The target was a thioester dehydrase family protein from Terasakiella, possibly a single domain of it: MWKESKQEPDILAERHQGTLIELDLCPQSDLFQFQGHFPEQPILPGVGQLDWAVRFATDRFSLTQTIAEISQLKFRDLMLPEVQITLKLDLQKEKNRVVFSYTSGEKTFSSGIIKLSDQ

The starting design was an 88-residue minibinder: GLTPKQYFEALNEQVDSFIDKKDPKKLARLVYGAAKIILIRAQENLTEERIKEVKEIIELFKEKLKELGADNEIIELMDKEAEKVLNN

Predicted complex (target, then binder):
């Protein structure tokens, strides 16, 4: 079942400024992350939010390093389907890390630091 | 990509952030959903080492579900999904 479902959110817009990338995303209701035994109010797990942040950062910044550590990980609110959100990815090359956050207006869903391996 | 242990640590952070604010059944949904994500990502590169890691992590997820009061049906479903992926 979930092998045939969509696995990535819709990307509505994308902005780049130096090493800062912003992605306007819509976690559409037919994502595999929303399907399963709990259909009455699906919630995007924080693990899924982190998974997307890592995959988008790796792709957009063409990262070759592995992930050494995830730090300062905070989950402040539940992410529901069909709510437009913005993923910010800030590559801080001098500190060998990517700082991410998911927001909608003044609401923050999650944030954290993806520390990259030394290479 | 993230390791299974890193996924589990992220799950614990989310559960800890909401344990006092949300219904335990809603938190159990997050645990089960996280397990599904780990299994799908493991399937992308399924080595003997990855299978061992995932099996260990799934046991920790089951313990978390029990702590949250999840029904045995959910725990058994998680086991079934894990066997399906890891025995491929």
């Amino acid at each position: 079942m979930w092998k045939e479902s969509k696995q990535e959110p819709d990307i509505l817009a994308e902005r780049h400024q130096g090493t800062l990338i912003e992605l306007d995303l819509c976690p559409q209701s037919d994502l595999f992350q929303f399907q399963g035994h709990f259909p009455e109010q699906p919630i995007l797990p924080g693990v899924g939010q982190l998974d997307w942040a890592v995959r988008f950062a790796t792709d957009r910044f063409s990262l070759t390093q592995t992930i050494a550590e995830i730090s300062q990980l905070k989950f402040r609110d539940l992410m529901l389907p069909e709510v437009q959100i913005t993923l910010k990815l800030d590559l801080q090359k001098e500190k060998n890390r990517v700082v991410f956050s998911y927001t909608s207006g003044e609401k923050t869903f999650s944030s954290g630091i993806i520390k990259l391996s030394d290479q | 990509g993230l390791t299974p242990k890193q996924y589990f640590e992220a799950l614990n952070e989310q559960v800890d952030s909401f344990i006092d604010k949300k219904d335990p059944k809603k938190l159990a949904r997050l645990v089960y959903g996280a397990a599904k994500i780990i299994l799908i990502r493991a399937q992308e590169n399924l080595t003997e080492e990855r299978i061992k890691e995932v099996k260990e992590i799934i046991e920790l997820f089951k313990e978390k579900l029990k702590e949250l009061g999840a029904d045995n049906e959910i725990i058994e479903l998680m086991d079934k999904e894990a066997e399906k992926v890891l025995n491929n």

The site combined a hydrophobic stretch of the target (V47, L50, V54, I67, I70), loops carrying F38, I43, P45, F75 and L78, an aromatic corner at W2 and F32, and the charged pair D51 and R55. The binder covered it mainly with its first two helices, helped by the fourth. All structures and binding effects described here were predicted by computer, not measured at the bench. Each variant was built on the best design so far, called the template, and all mutations were in the binder.

## Variant 1: K22F/R29K

Loop residue K22 rested on target L78, while R29, in helix 2, lay against target F38 and formed a salt bridge with E40. The variant was predicted to bind better and became the template.

F22 stayed on L78, plausibly a better partner for a leucine. K29 kept both of arginine's contacts, reached target I43 and hydrogen-bonded to the backbone of E40 and Q41. Either mutation could have brought the gain.

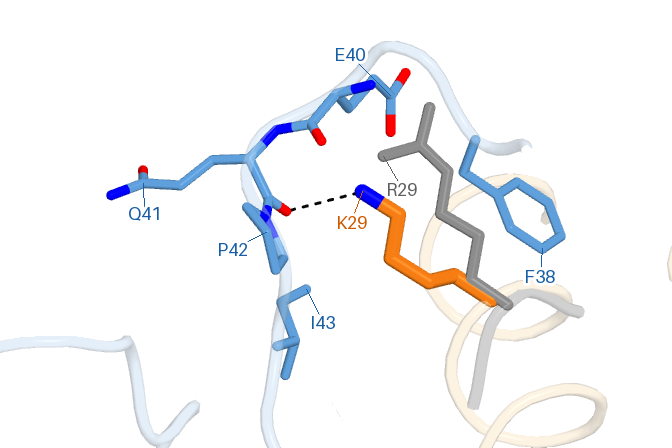
R29K near target F38, E40, Q41 and I43, with the old side chain gray, the new one orange and target residues blue. Dashes in these pictures mark polar contacts in a single prediction; the text counts only contacts that most of the models share.

## Variant 2: F22W/R41L/E81D

F22 touched target L78, and E81, in helix 4, touched target W2. R41, in helix 2, hydrogen-bonded to target Q7 and paired with D51, despite the like charge of R55 nearby. This variant ranked far lower.

W22 added target I43, but L41 and D81 hardly reached their partners. Leucine can neither donate a hydrogen bond nor balance a carboxylate, making R41L a likely contributor.

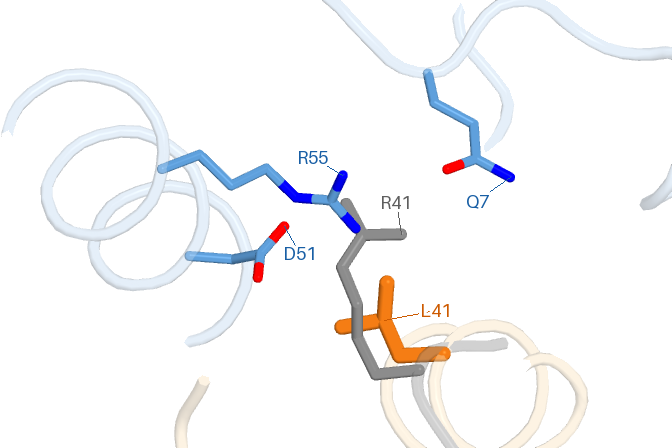
R41L beside target Q7, D51 and R55.

## Variant 3: L2I/E13D

L2, in the opening loop, nestled among target L50, V54, I67 and I70. E13, in helix 1, lay along target L73 and F75. The result was expected to be a weaker binder.

I2 retained only L50 and V54, and the shorter D13 only F75. Reduced reach at either position may explain the decline.

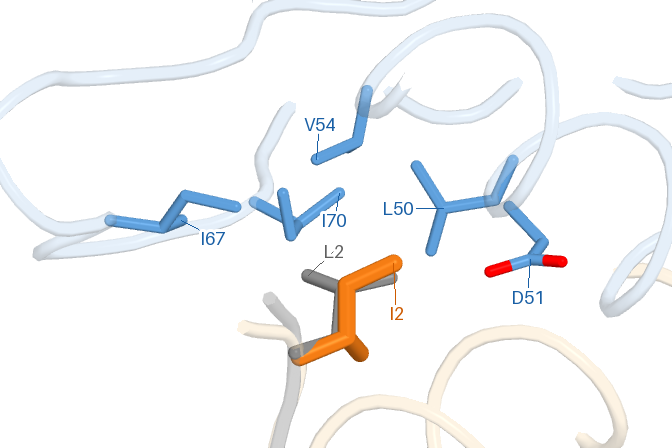
L2I among target L50, V54, I67 and I70.

## Variant 4: E13M/R41D

E13 spanned target L73 and F75, and R41 engaged target Q7, D51 and R55. Predicted binding was much worse.

M13 held only L73, and D41 made no stable contact. Aspartate might have seemed a good match for R55, but it was short and probably repelled by D51.

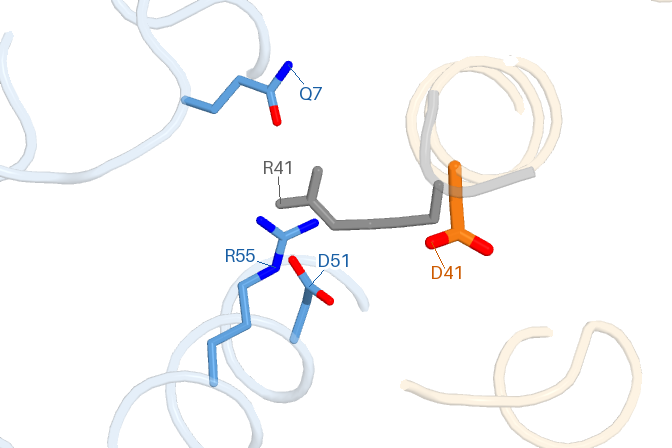
R41D with target Q7, D51 and R55.

## Variant 5: E13W/A34T/K36L

E13 met target L73 and F75. In helix 2, A34 sat on target V47, while K36 leaned on target W2 and F32 and hydrogen-bonded to the backbone of F32 and Q35. The variant fell far below the template in rank.

W13 lost F75, T34 kept V47, and L36 touched only W2. Leucine had no donor for the backbone carbonyls, which probably accounted for part of the drop.

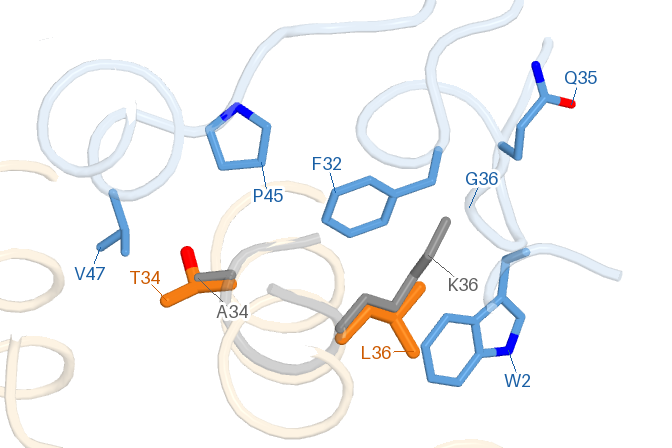
K36L and A34T near target W2, F32, Q35 and V47.

## Variant 6: Y7I/L11W/K29H

In helix 1, Y7 covered target V47 and D51 and hydrogen-bonded to the latter, whereas L11 only grazed V47. K29 gripped the target loop from F38 to I43. A much weaker binder was expected from these mutations.

I7 kept only V47, H29 kept only F38, and W11 gained nothing from its size. Losing polar bonds in two regions was the likely cost.

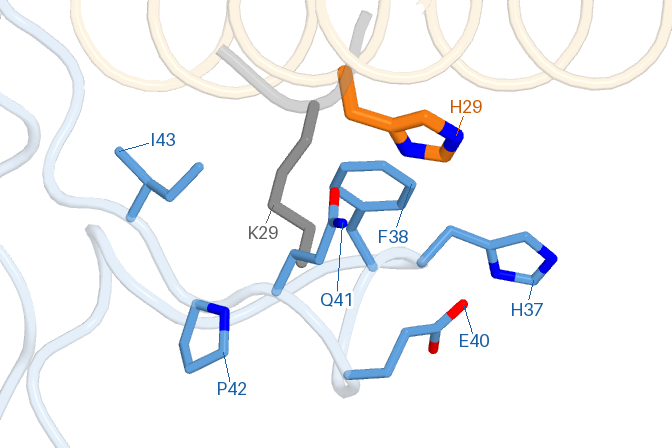
K29H beside target F38, E40, Q41 and I43.

## Variant 7: L11H/E13I/L30M

L11 brushed target V47, E13 touched target L73 and F75, and L30, in helix 2, rested on target I43 and P45. This combination ranked far lower.

The binder could not be placed reliably on the target, so there were no trustworthy contacts to explain why.

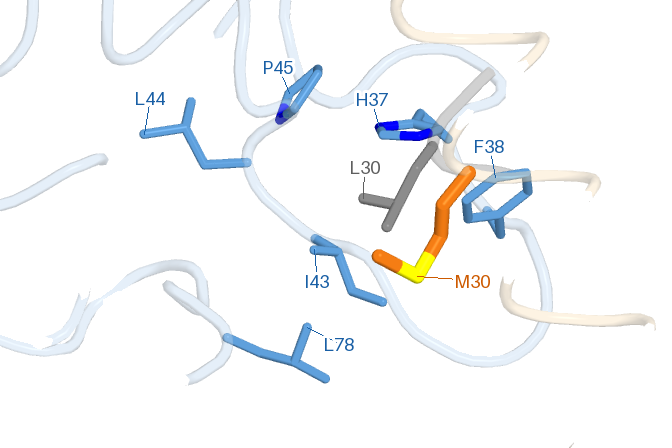
L30M near target F38, I43, P45 and L78.

## Variant 8: L11N/A28D/K36R

L11 and the helix 2 residue A28 lay at the fringes of target V47 and F38, respectively. K36 touched target W2 and F32 and bonded to the backbone of F32 and Q35. The variant ranked higher, and all its mutations were carried forward.

N11 and D28 stayed marginal, and R36 reproduced the lysine's contacts. Arginine may offer those carbonyls better geometry, but the contacts did not explain the gain.

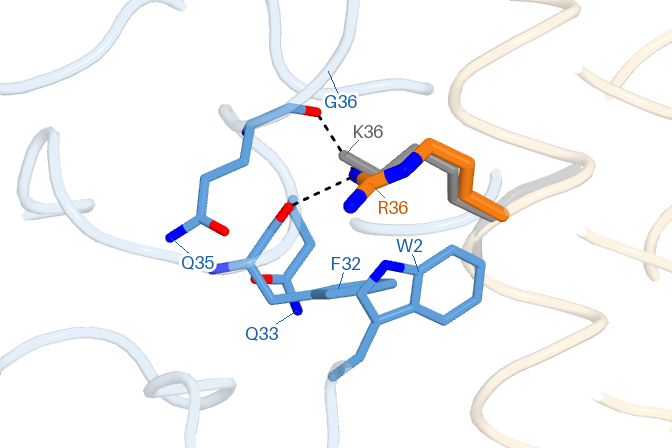
K36R with target W2, F32, Q35 and G36.

## Variant 9: L2R/F18Y/K29F

L2 occupied the target's hydrophobic patch around L50. F18, in helix 1, lay along target F75 through L78, and K29 bonded to the backbone of target E40 and Q41. The variant was predicted to bind far worse.

R2 found a salt bridge with target D51 but kept only V54 of the patch. Y18 bonded to the backbone of target D77 while losing some packing, and F29 touched F38 and Q41 without hydrogen bonds. The new polar contacts apparently could not repay those losses.

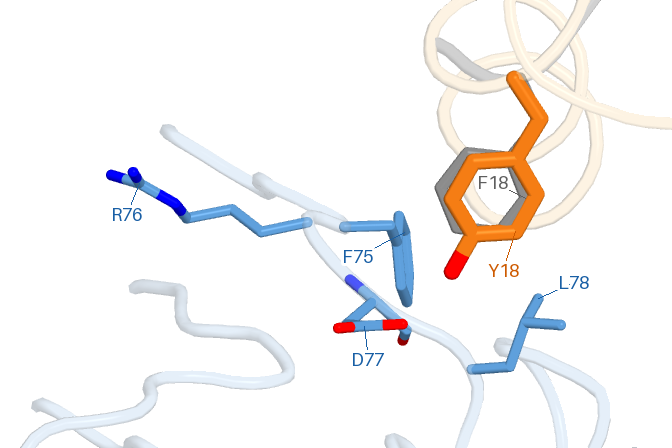
F18Y along target F75, R76, D77 and L78.

## Variant 10: R36A/E44Q/I74R

R36 held the target backbone at F32 and Q35, E44 in helix 2 paired with target R55, and I74 in helix 4 touched target F38. The ranking dropped sharply.

A36 kept only target W2, Q44 had no lasting contact, and R74 still met F38. Removing both the backbone bonds and the salt bridge offered a plausible explanation.

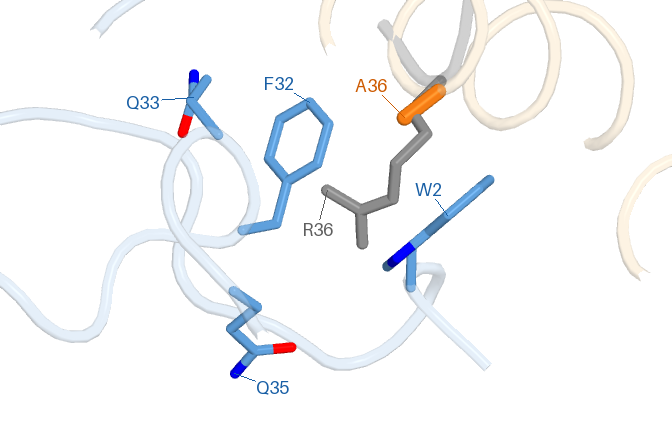
R36A near target W2, F32 and Q35.

## Variant 11: A10E/R41L

A10, in helix 1, sat just off target V47, L50, L73 and F75, while R41 bonded to target Q7 and D51. This was expected to be a far weaker binder.

No dependable complex emerged. Glutamate may have been too large and charged for those hydrophobic surroundings, and leucine again removed the partner for D51.

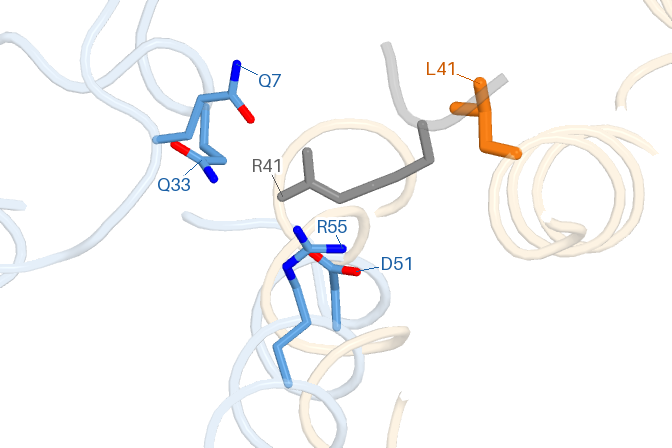
R41L near target Q7, D51 and R55, with the variant laid onto the template's pose.

## Variant 12: Q6F/Q14I/D28W

In helix 1, Q6 hydrogen-bonded to the backbone of target I67, and Q14 to that of target G46 while touching F75. D28 skimmed target F38. The variant ranked well below the template.

F6 met target E69, I14 met G46, V47 and F75, and W28 settled on F38. The extra packing seemingly did not replace the glutamines' backbone bonds.

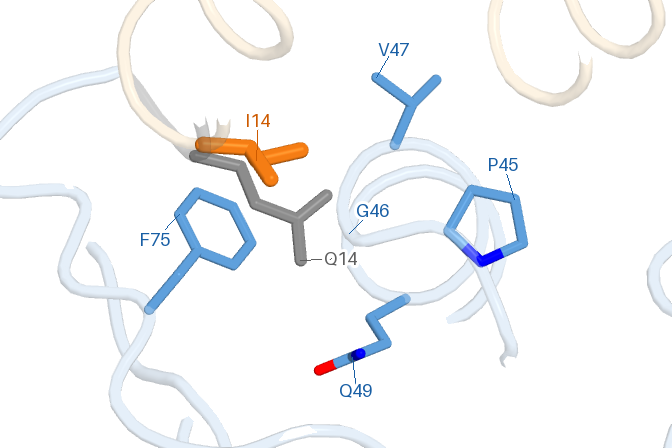
Q14I beside target G46, V47 and F75.

## Variant 13: E13Y/R36S/E81Q

E13 lay on target L73 and F75, R36 engaged target W2, F32 and Q35, and E81 touched W2. Binding was predicted to be much worse.

Y13 kept both contacts and added a bond to the L73 backbone, and Q81 stayed on W2. S36 lost its hold altogether, making the short serine the leading suspect.

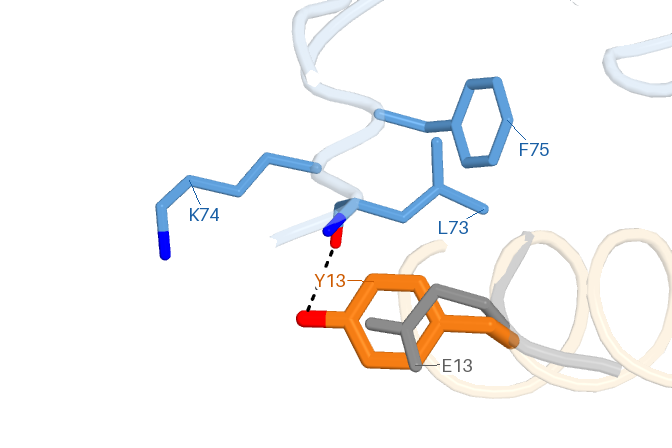
E13Y against target L73, K74 and F75.

## Variant 14: L2V/E13P/R36N

L2 filled the target patch around L50, E13 touched target L73 and F75, and R36 bonded to target F32 and Q35. These mutations sent the variant far down the ranking.

Its placement was too uncertain to read. Proline may have disrupted helix 1, and both other side chains were shortened.

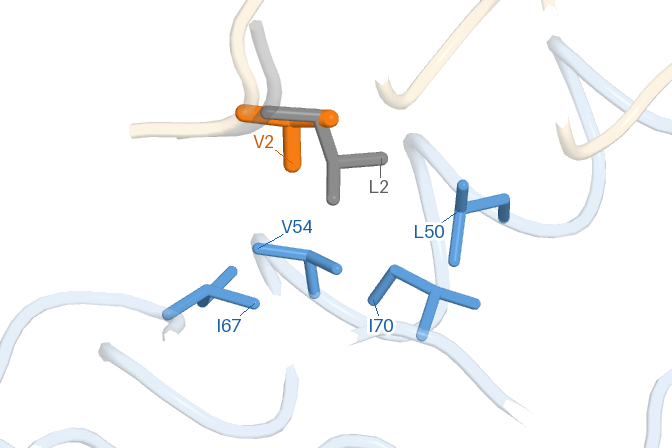
L2V among target L50, V54, I67 and I70.

## Variant 15: D23P/K26I/I40L

Loop residue D23 had no steady partner on the target. In helix 2, K26 lay on target I43 and L78, and I40 on target W2, Q7 and F32. The variant was expected to be a stronger binder and took over as the template.

I26 and L40 kept the same partners, P23 stayed clear of the target, and binder Q43 gained contact with W2. Isoleucine plausibly suited its hydrophobic neighbors better than lysine, and proline may have stiffened the loop, but no mutation was tested alone.

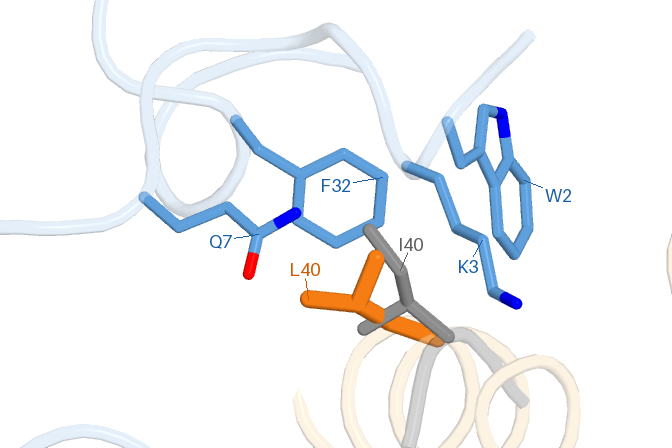
I40L beside target W2, Q7 and F32.

## Variant 16: L2I/Y32F/D71S

L2 touched target L50, V54, I67 and I70, binder Y32 in helix 2 rested on target F38, and loop residue D71 made no stable contact. The ranking was essentially unchanged, and the template was kept.

I2 lost only I67, binder F32 shifted to target H37, and S71 remained free. Isoleucine therefore seemed tolerable at position 2, hinting that E13D had been the problem in variant 3, although the templates differed.

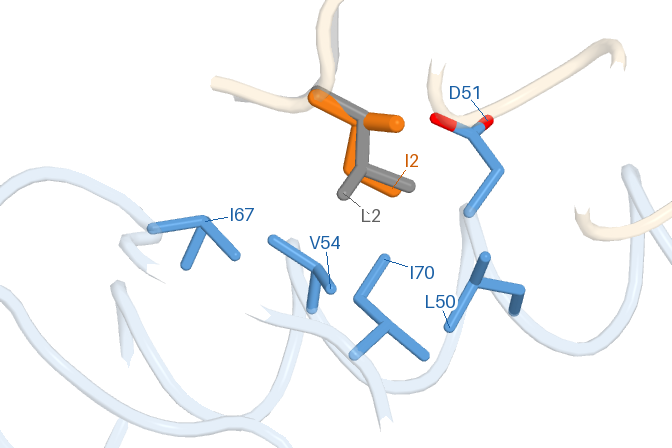
L2I with target L50, V54, I67 and I70.

## Variant 17: L2R/E13D/E44R

L2 sat in the target's hydrophobic patch, E13 lay across target L73 and F75, and E44 paired with target R55. The prediction was for far worse binding.

No reliable binding arrangement was found. Placing a charge in the patch and another arginine opposite R55 could each have been costly.

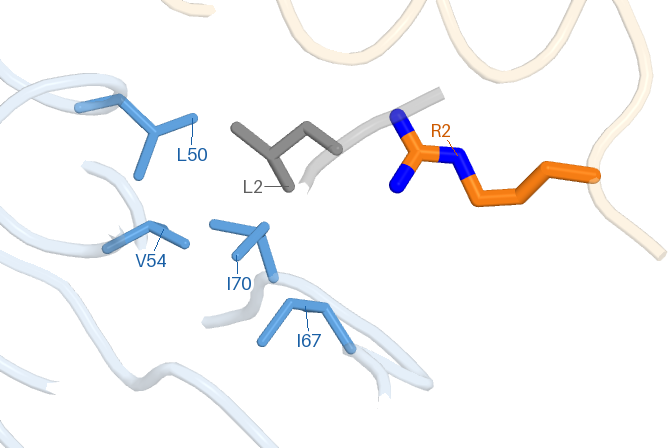
L2R near target L50, V54, I67 and I70, with the variant laid onto the template's pose.

## The final design

Variant 15 was the best overall. It carried L11N/K22F/D23P/K26I/A28D/R29K/K36R/I40L, ranked far higher than the starting design and had a confidently predicted interface.

Its sequence was: GLTPKQYFEANNEQVDSFIDKFPPKILDKLVYGAARIILLRAQENLTEERIKEVKEIIELFKEKLKELGADNEIIELMDKEAEKVLNN

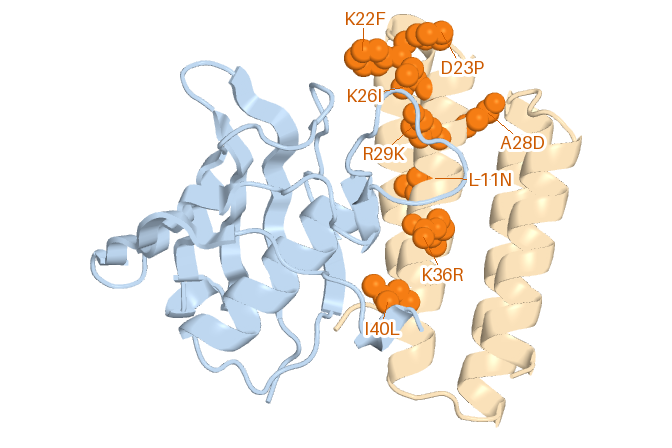
The final complex, with the target pale blue, the binder pale orange and side chains that differ from the start shown as orange spheres.

## What the target wants

Because mutations always came in groups, preferences at single positions remained inferences. The predictions favored leucine, or possibly isoleucine, at binder position 2 for the target patch around L50. They also favored hydrophobic side chains at binder positions 18, 22, 26 and 30 over the target loops bearing I43, P45, F75 and L78, and leucine at position 40 against target W2 and F32.

Long hydrogen-bond donors were favored wherever the target exposed backbone: binder Q6 for target I67, Q14 for G46, K29 for E40 and Q41, and R36 for F32 and Q35. The charged pair was best served by binder Y7 and R41 facing target D51, and binder E44 facing target R55. No variant that replaced binder E13 matched its template.

The predictions argued against shortening position 36, trading polar anchors for hydrophobic bulk, putting charge at positions 2 or 10, and facing D51 or R55 with a like charge in place of its salt-bridge partner. The favored designs preserved the existing polar anchors while refining the packing around them.